# Mutating an antibody Fv against a DUF3489 protein

The target is the DUF3489 domain-containing protein from Agarilytica rhodophyticola: MIKLTNTQTTILSNAAQRETGSIYPLPNTINKGIESRVISSLIKKQFIDEKNGDYTINANGFKAIGLAPREKSKTSKNDIILQLVSAKEGATLEALCEATSWQKHSVRGAISTLKTKGHKIVSSKDKDGSRTYTLKKDPTPSISSGH

The starting Fv, numbered sequentially along its heavy (H:) and light (L:) chains, with target residues left unprefixed below: VH: QVQLQQSDAELVKPGASVKISCKASGYTGTYYFMHWVKQKPEQGLEWIGYIYLSDGETKYNEKFKGKATLTADKSSSTAYMQLNSLTSEDSAVYFCKMNPYEYWGQGTTLTVSS VL: DIVMTQSQKFMSTSLGNRVSVTCKASQNVFNLFAWFQQKPGQSPKTLIYSASTRASGVPDRFTGSGSGTDFTLTINNVQSEDLAEYFCQQSRGLTATFGGGTKLEIK

Modelled complex:
């Protein structure tokens, strides 16, 4: 049975709530004098992974507080949207809502964000007012450079 | 997109056993807890226990030790709850509940009647 | 055992109003806390997990706040489809216990 201190539980539960899984920022009750000891304890128990000076909760850490790693966030649902609108016939708003399990306003917001990031998503209405979204692909003039 | 599909309602006699299933779909992986919850009409929700699908680790509410047995088939993402020595007090709707995102099954009604 | 108390068993409101459902834990549960909605004849649906994170597809008029022992679910601009019972749950120590529920009526 793994026993967690209140400090360890606070750090892990906060990290689990963050999309990145980062333990930062640490609780304000942890000063620099004890930070290293707390982090070392979490590493020794294998609850966090180190990457480029950041520490993130891992599967063992999630299990220790009774949670599971969540599936990918809006970013993963954004990939679903991109995949569907890249099809030759595109995707209706209704199909996108079904595939993401999102409400219409969330799908519309995600499409707006994807456009801002440079994706060329266009839409058209058919006769009944239904809106279909399509991803326009950029031409690729010289793709086989051979490196 | 995650869905938990539970087995059909059961009508059984006192003293019998029943095994309720809960199949997860639309979720990739096995690093999750499947919890089981009891709800009687006009009463609150009562936690029975969990199984962690990856390694089969279980934990039970003391009230349900000996009453419930939790198992899982990792390859089919299906959790099972067996209820033994049934009495009328076991008549309830039983839910499975998955972490992450706290998804719920549709419920399985169990009626224990002579 | 951690006891979860929802002191308001029934609440009544009108469309468009703001309501707050409260839940108190007998011990510190950190943010290992969730809110569920259960409509008549249906299974529960997750509204909020990790105390304040909305589940996918939940309107932003639902907000969760609090930590430790005192938690609040706030419903802004109440809609007719919000007629339901609301339950809190804690999951500290790999166990779960539920509040007794709060039934919301809409006039």
């Amino acid at each position: 049975m793994i026993k967690l201190t209140n400090t360890q539980t606070t750090i892990l539960s906060n990290a689990a709530q963050r999309e990145t899984g980062s333990i930062y920022p640490l609780p304000n009750t942890i000063n620099k004098g004890i930070e290293s000891r707390v982090i070392s304890s979490l590493i020794k128990k294998q609850f966090i992974d180190e990457k480029n000076g950041d520490y993130t909760i891992n599967a063992n850490g999630f299990k220790a507080i009774g949670l599971a790693p969540r599936e990918k966030s809006k970013t993963s649902k954004n990939d679903i949207i991109l995949q569907l609108v890249s099809a030759k016939e595109g995707a209706t708003l209704e199909a996108l809502c079904e595939a993401t399990s999102w409400q219409k306003h969330s799908v519309r917001g995600a499409i707006s964000t994807l456009k801002t990031k440079g994706h060329k998503i266009v839409s058209s209405k058919d006769k009944d007012g239904s809106r279909t979204y399509t991803l326009k692909k950029d031409p690729t003039p010289s793709i086989s450079s051979g490196h | 997109q995650v869905q938990l599909q539970q087995s059909d309602a059961e009508l059984v006699k006192p003293g019998a056993s029943v095994k309720i299933s809960c199949k997860a779909s639309g979720y990739t992986g096995t690093y999750y807890f499947m919890h089981w919850v009891k709800q009687k009409p006009e009463q609150g929700l009562e936690w029975i226990g969990y199984i962690y699908l990856s390694d089969g680790e279980t934990k039970y509410n003391e009230k349900f030790k000996g009453k419930a047995t939790l198992t899982a088939d990792k390859s089919s993402s299906t959790a099972y709850m067996q209820l033994n020595s049934l009495t009328s007090e076991d008549s309830a709707v039983y839910f499975c509940k998955m972490n992450p995102y706290e998804y719920w099954g549709q419920g399985t009604t169990l009626t224990v009647s002579s | 055992d951690i006891v979860m108390t929802q002191s308001q068993k029934f609440m009544s409101t009108s469309l468009g109003n703001r309501v707050s459902v409260t839940c108190k834990a007998s011990q510190n549960v950190f943010n290992l806390f969730a809110w569920f909605q259960q409509k008549p004849g249906q299974s529960p649906k997750t509204l909020i997990y990790s105390a304040s994170t909305r589940a996918s597809g939940v309107p932003d008029r639902f907000t969760g706040s609090g930590s430790g022992t005192d938690f609040t679910l706030t419903i802004n601009n109440v809609q007719s489809e919000d007629l339901a019972e609301y339950f809190c749950q804690q999951s500290r120590g790999l166990t779960a216990t539920f509040g007794g529920g709060t039934k919301l009526e809409i006039k």

Nothing was measured experimentally; all structures and binding effects are computational predictions.

## Trial 1: H:P100K, L:L32Y

In the starting Fv, the first template, H:P100 in CDR-H3 rested on A68, and L:L32 in CDR-L1 lay against S13. With H:P100K and L:L32Y, the complex was predicted to be far looser, so the template stayed. No reliable binding pose emerged. Both replacements were larger, and either may have crowded the interface.

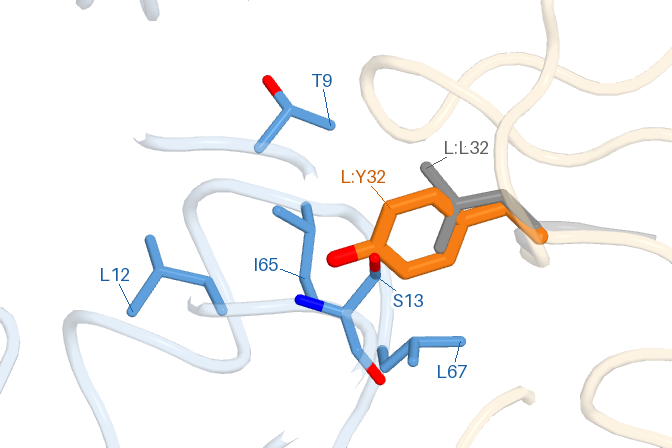
L:L32Y overlaid on the template's pose near T9, L12, S13, I65 and L67, with the old side chain gray, the new one orange and target residues blue. Throughout, dashed lines are the polar contacts of just the one model drawn; only those that persist from model to model count as bonds in the text.

## Trial 2: H:F33W, L:Y49Q, L:L94K

H:F33 contacted K63, G66 and L67, framework residue L:Y49 hydrogen-bonded to R70, and L:L94 covered I65 and G66. These mutations made for an essentially unchanged binder in the prediction and were not adopted.

The pose, however, was different. H:W33 met the target's E94, C97 and K104, while L:Q49 and L:K94 found no lasting partners. The tie therefore said little about what the original site tolerated.

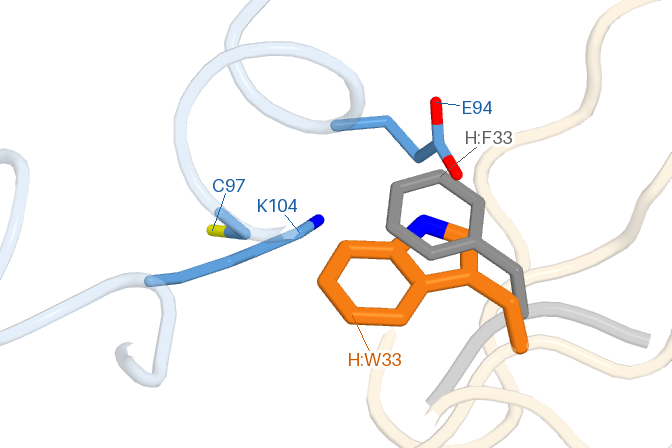
H:F33W beside target residues E94, C97 and K104, with the old binder overlaid on the new pose.

## Trial 3: H:Y32L, H:Y101Q, L:L94Y

H:Y32 grazed A68, H:Y101 leaned on E71, and L:L94 sat over I65 and G66. The triple mutation was predicted to leave the Fv less able to bind and was dropped.

H:L32 still grazed A68, H:Q101 lay against R70, and H:Y31 picked up A59. L:Y94 reached M1, K63, A64 and G66, hydrogen-bonding to the backbones of K63 and A64. Extra contacts were not enough, perhaps because removing the H:Y101 ring cost more.

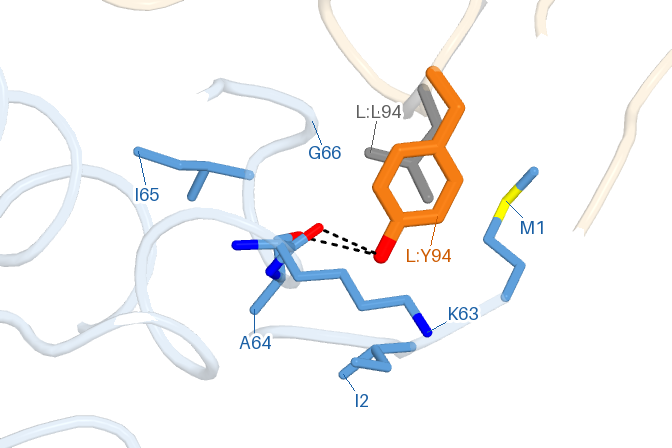
L:L94Y with M1, I2, K63, A64, I65 and G66.

## Trial 4: H:Y27H, L:S52T

H:Y27 in CDR-H1 rested against E71, and L:S52 in CDR-L2 hydrogen-bonded to Q17. Predicted binding after H:Y27H and L:S52T was better, and this variant became the template.

The pose shifted. H:H27 kept the E71 contact and added a hydrogen bond to it, as a polar ring can with a carboxylate. L:T52 retained a hydroxyl and the bond to Q17. Either mutation, or the shift, could have supplied the gain.

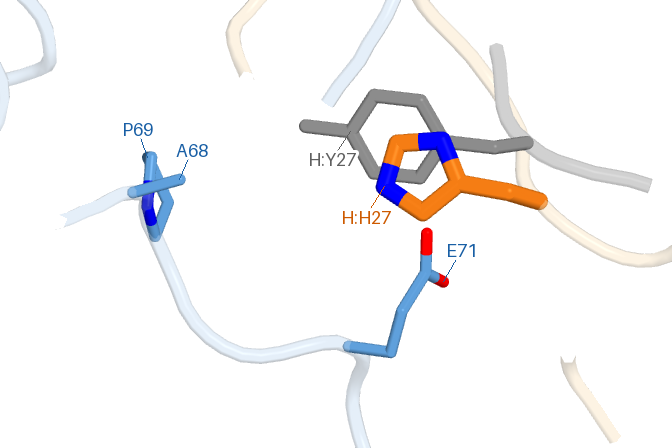
H:Y27H with A68, P69 and E71.

## Trial 5: H:P100G, L:G93N

H:P100 now touched both L67 and A68, while L:G93 in CDR-L3 had no consistent target contact. The complex bearing H:P100G and L:G93N was predicted to be tighter, and both were carried forward.

H:G100 only brushed A68 and R70, L:N93 found no regular partner, and H:H27 lost its hold on E71. The contacts did not explain the improvement. Glycine's flexibility may have let CDR-H3 settle better against the target's loop.

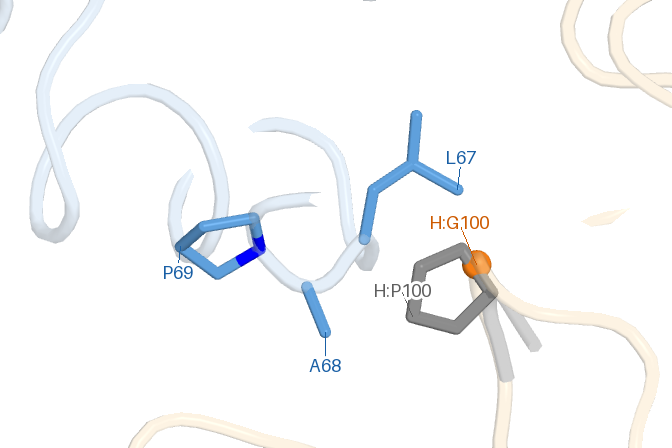
H:P100G with L67, A68 and P69.

## Trial 6: H:Y101V, L:S50T

H:Y101 lay against P69 and R70 and hydrogen-bonded to the backbones of P69 and E71. L:S50 touched Q17 and bonded to it through its own backbone. H:Y101V with L:S50T made for a worse predicted binder, so the template stood.

H:V101 no longer held the target. L:T50 kept the backbone bond but not the packing, and L:T53 lost its bond to Q17. Valine lacked tyrosine's reach and hydroxyl, a plausible cause, although threonine may also have disturbed the arrangement around Q17.

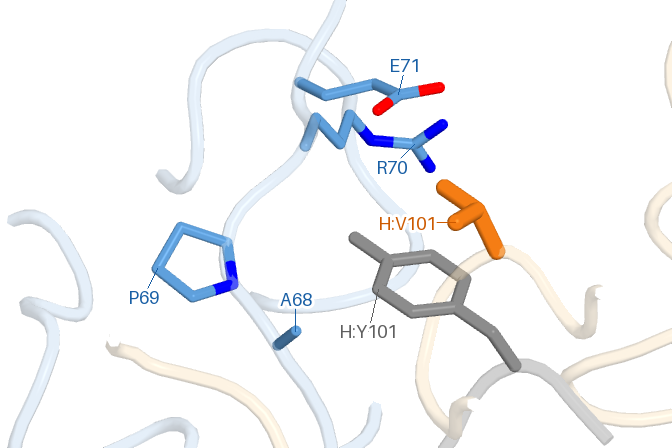
H:Y101V with A68, P69, R70 and E71.

## Trial 7: H:F33L, H:G100L

The H:F33 ring covered K63, G66 and L67, and H:G100 skimmed A68 and R70. Placing leucine at both positions was predicted to leave the Fv far less able to bind, and the pair was discarded.

The variant could not be placed on the target with confidence. As in trial 1, a long side chain at H:100 may have lacked room, but losing the flat ring at H:33 was another possible cause.

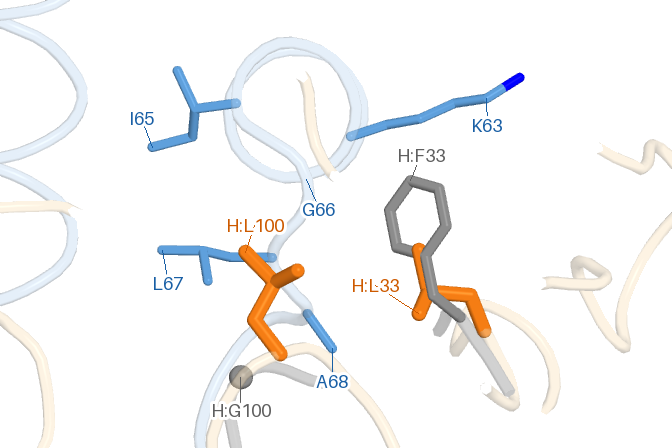
H:F33L and H:G100L overlaid on the template's pose near K63, I65, G66, L67 and A68.

## Trial 8: H:H27Y, H:G29S, L:A96L

None of H:H27, H:G29 and L:A96 was in stable contact with the target. After H:H27Y, a return to the starting residue, together with H:G29S and L:A96L, modelled binding was better. This became the template.

H:Y27 touched E71 and hydrogen-bonded to the P69 backbone, and the H:T28 backbone regained its bond to E71, while L:L32 lost contact with I65. Tyrosine's length probably suited this pose better than histidine's. H:S29 and L:L96 did not engage the target, but could have helped by shaping their loops.

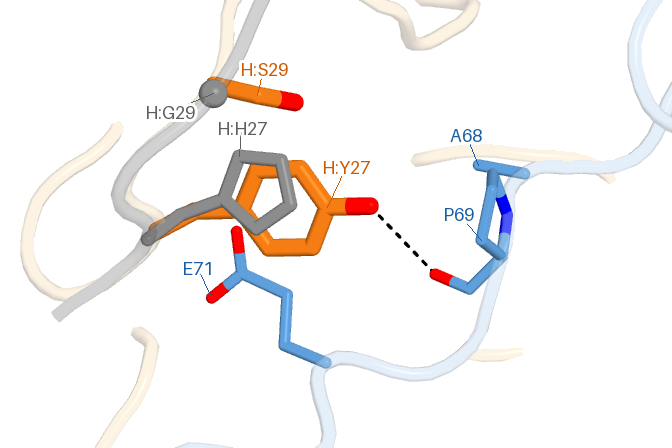
H:H27Y and H:G29S with A68, P69 and E71.

## Trial 9: H:Y31D, L:N31L

H:Y31 lightly touched A68 and P69. L:N31 sat against S13 and hydrogen-bonded to its backbone and to Q17. With H:Y31D and L:N31L, the predicted complex was far looser, and neither was kept.

H:D31 contacted P69, H:Y32 settled onto A68, and L:L31 touched only N14. Leucine resembles asparagine in size but its side chain cannot hydrogen-bond, so it probably suited this polar helix face poorly.

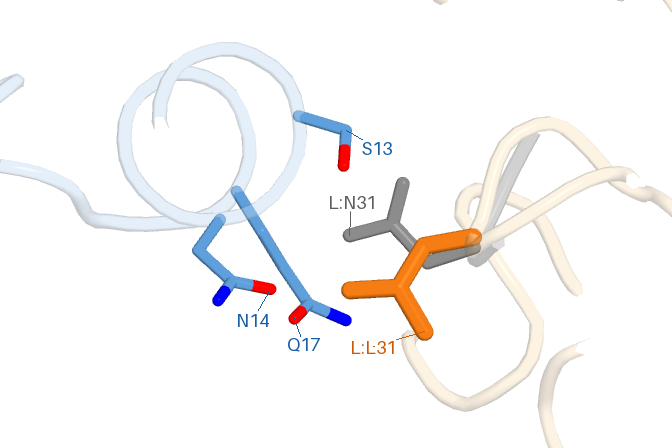
L:N31L with S13, N14 and Q17.

## Trial 10: H:Y52Q, L:F30L, L:Y49Q

H:Y52 in CDR-H2 lay against K63, L:F30 spanned N6, T9 and T10, and L:Y49 grazed R70. Replacing these three aromatics made for a far worse predicted binder, leaving the template unchanged.

H:Q52 lost K63, L:L30 lost T10, and L:Q49 met Q17. L:N31 traded its earlier contacts for hydrogen bonds to the S13 side chain and N14, while L:L32 picked up T9. Reduced packing and a rearranged grip on the helix may both have contributed.

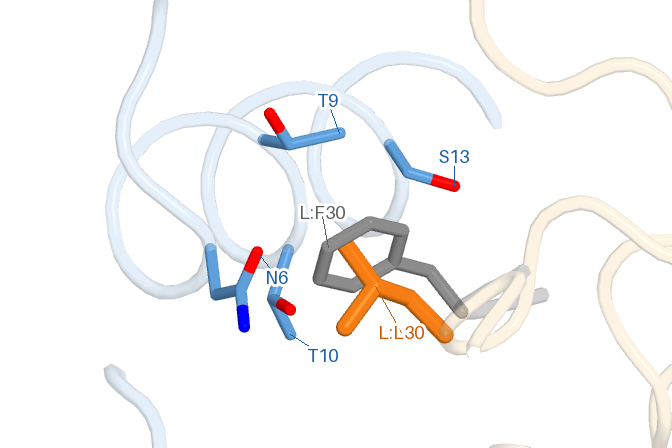
L:F30L with N6, T9, T10 and S13.

## Trial 11: H:T28K, L:F30N, L:N31L

H:T28 bonded to E71 through both backbone and side chain. L:F30 covered N6, T9 and T10, and L:N31 bridged S13 and Q17. The triple mutation was expected to leave the Fv far less able to bind and was set aside.

H:K28 kept only the backbone bond, forming no salt bridge. L:N30 touched T9 and bonded to T10, and L:R92 bonded to N6. However, L:L31 merely rested on S13, L:L32 lost S13, and L:S50 and L:T52 lost their Q17 bonds. As in trial 9, disrupted hydrogen bonding to the helix was a likely cause.

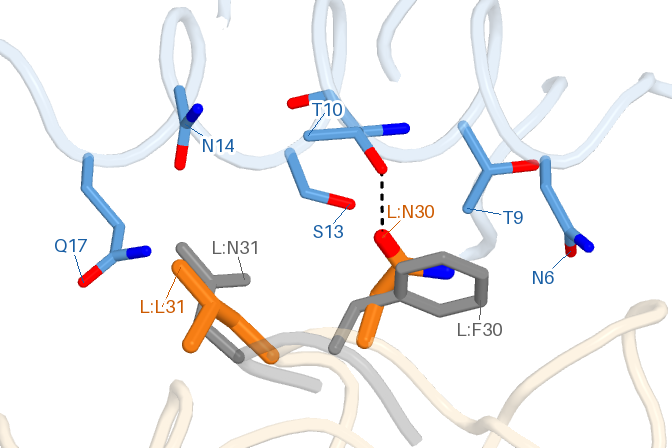
L:F30N and L:N31L with N6, T9, T10, S13, N14 and Q17.

## Trial 12: H:T28D, H:Y32D, L:L32F

H:T28 hydrogen-bonded to E71, H:Y32 brushed A68, and L:L32 nestled between S13 and L67. Predicted binding after these mutations was far worse, and the template was retained.

No dependable pose was found. The aspartates may have repelled E71, or an aromatic ring at L:32 may have been too bulky, echoing trial 1.

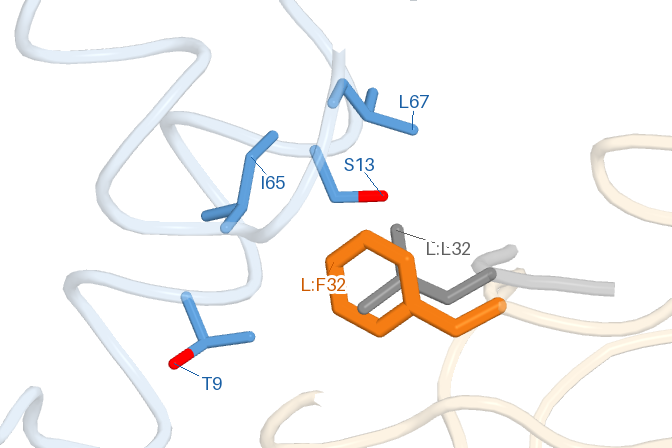
L:L32F with T9, S13, I65 and L67.

## Trial 13: H:E102K, L:N31K, L:L94I

H:E102 had no regular target partner, L:N31 held S13 and Q17, and L:L94 rested on G66. The complex bearing all three mutations was predicted to be far looser, so none was kept.

Its pose was uncertain. Lysine may have been a poor substitute for the short L:N31 amide, though the charge reversal at H:102 or isoleucine's different branching could also have mattered.

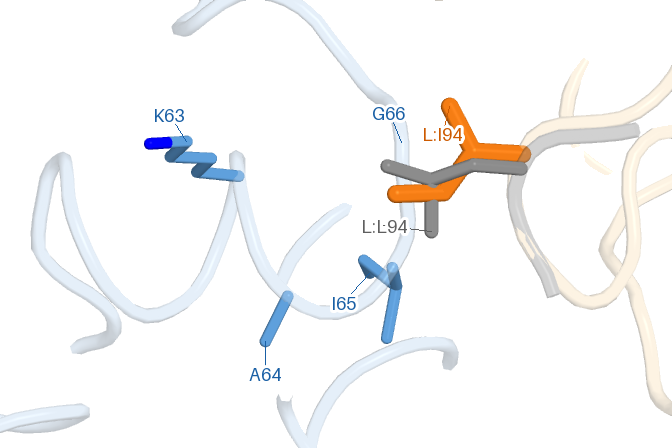
L:L94I with K63, A64, I65 and G66.

## Trial 14: H:Y31E, H:F33I

H:Y31 skimmed A68 and P69, while H:F33 lay over K63 and G66. H:Y31E with H:F33I made for a far worse predicted binder and was not adopted.

No convincing pose emerged. Isoleucine may have covered the exposed backbone at G66 less well than a flat ring, but an acidic residue at H:31 had also accompanied the drop in trial 9.

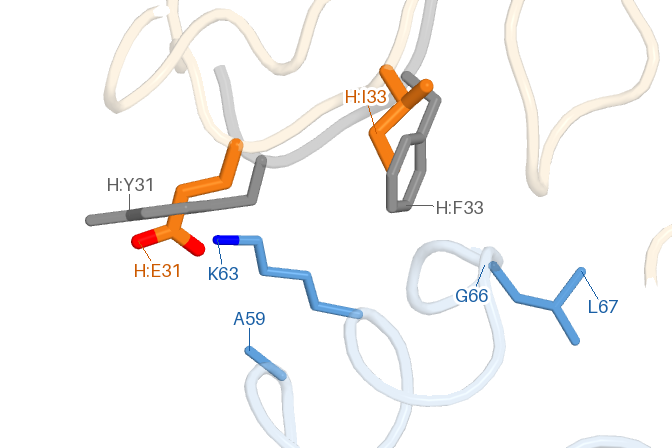
H:F33I and H:Y31E overlaid on the template's pose near A59, K63, G66 and L67.

## The resulting design and the target's preferences

The best design came from trial 8: VH: QVQLQQSDAELVKPGASVKISCKASGYTSTYYFMHWVKQKPEQGLEWIGYIYLSDGETKYNEKFKGKATLTADKSSSTAYMQLNSLTSEDSAVYFCKMNGYEYWGQGTTLTVSS VL: DIVMTQSQKFMSTSLGNRVSVTCKASQNVFNLFAWFQQKPGQSPKTLIYSATTRASGVPDRFTGSGSGTDFTLTINNVQSEDLAEYFCQQSRNLTLTFGGGTKLEIK

It differed from the start by H:G29S, H:P100G, L:S52T, L:G93N and L:A96L, and was predicted to bind far better, with a confidently modelled interface.

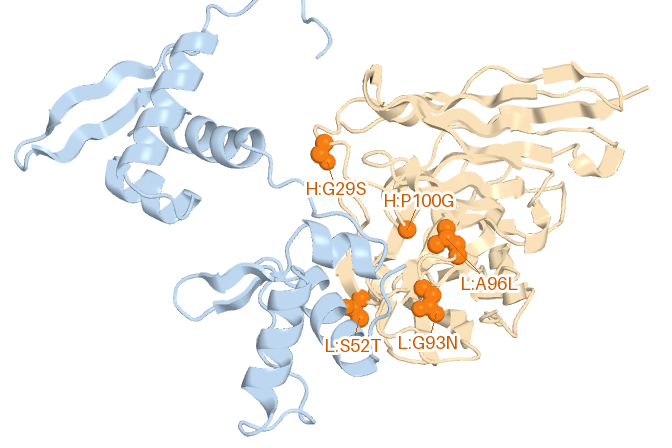
The whole final complex, with the target pale blue, the binder pale orange and side chains that differ from the start as orange spheres.

No mutation was tested alone, so these preferences are inferences. Along the helix from N6 to Q17, the predictions favored an aromatic at L:30, a hydrogen-bonding asparagine at L:31, leucine at L:32, and small polar residues at L:50, L:52 and L:53 around Q17.

Around K63 and G66, they favored the rings of H:F33 and H:Y52, with L:L94 alongside. H:D55 and H:E57, never varied, formed salt bridges with K63. Along the loop from A68 to E71, they favored tyrosines at H:27 and H:101, threonine at H:28 and glycine at H:100.

They argued against long side chains at H:100, aromatics at L:32, aliphatic replacements for H:F33, acidic substitutions in CDR-H1 and, most consistently, replacing L:N31.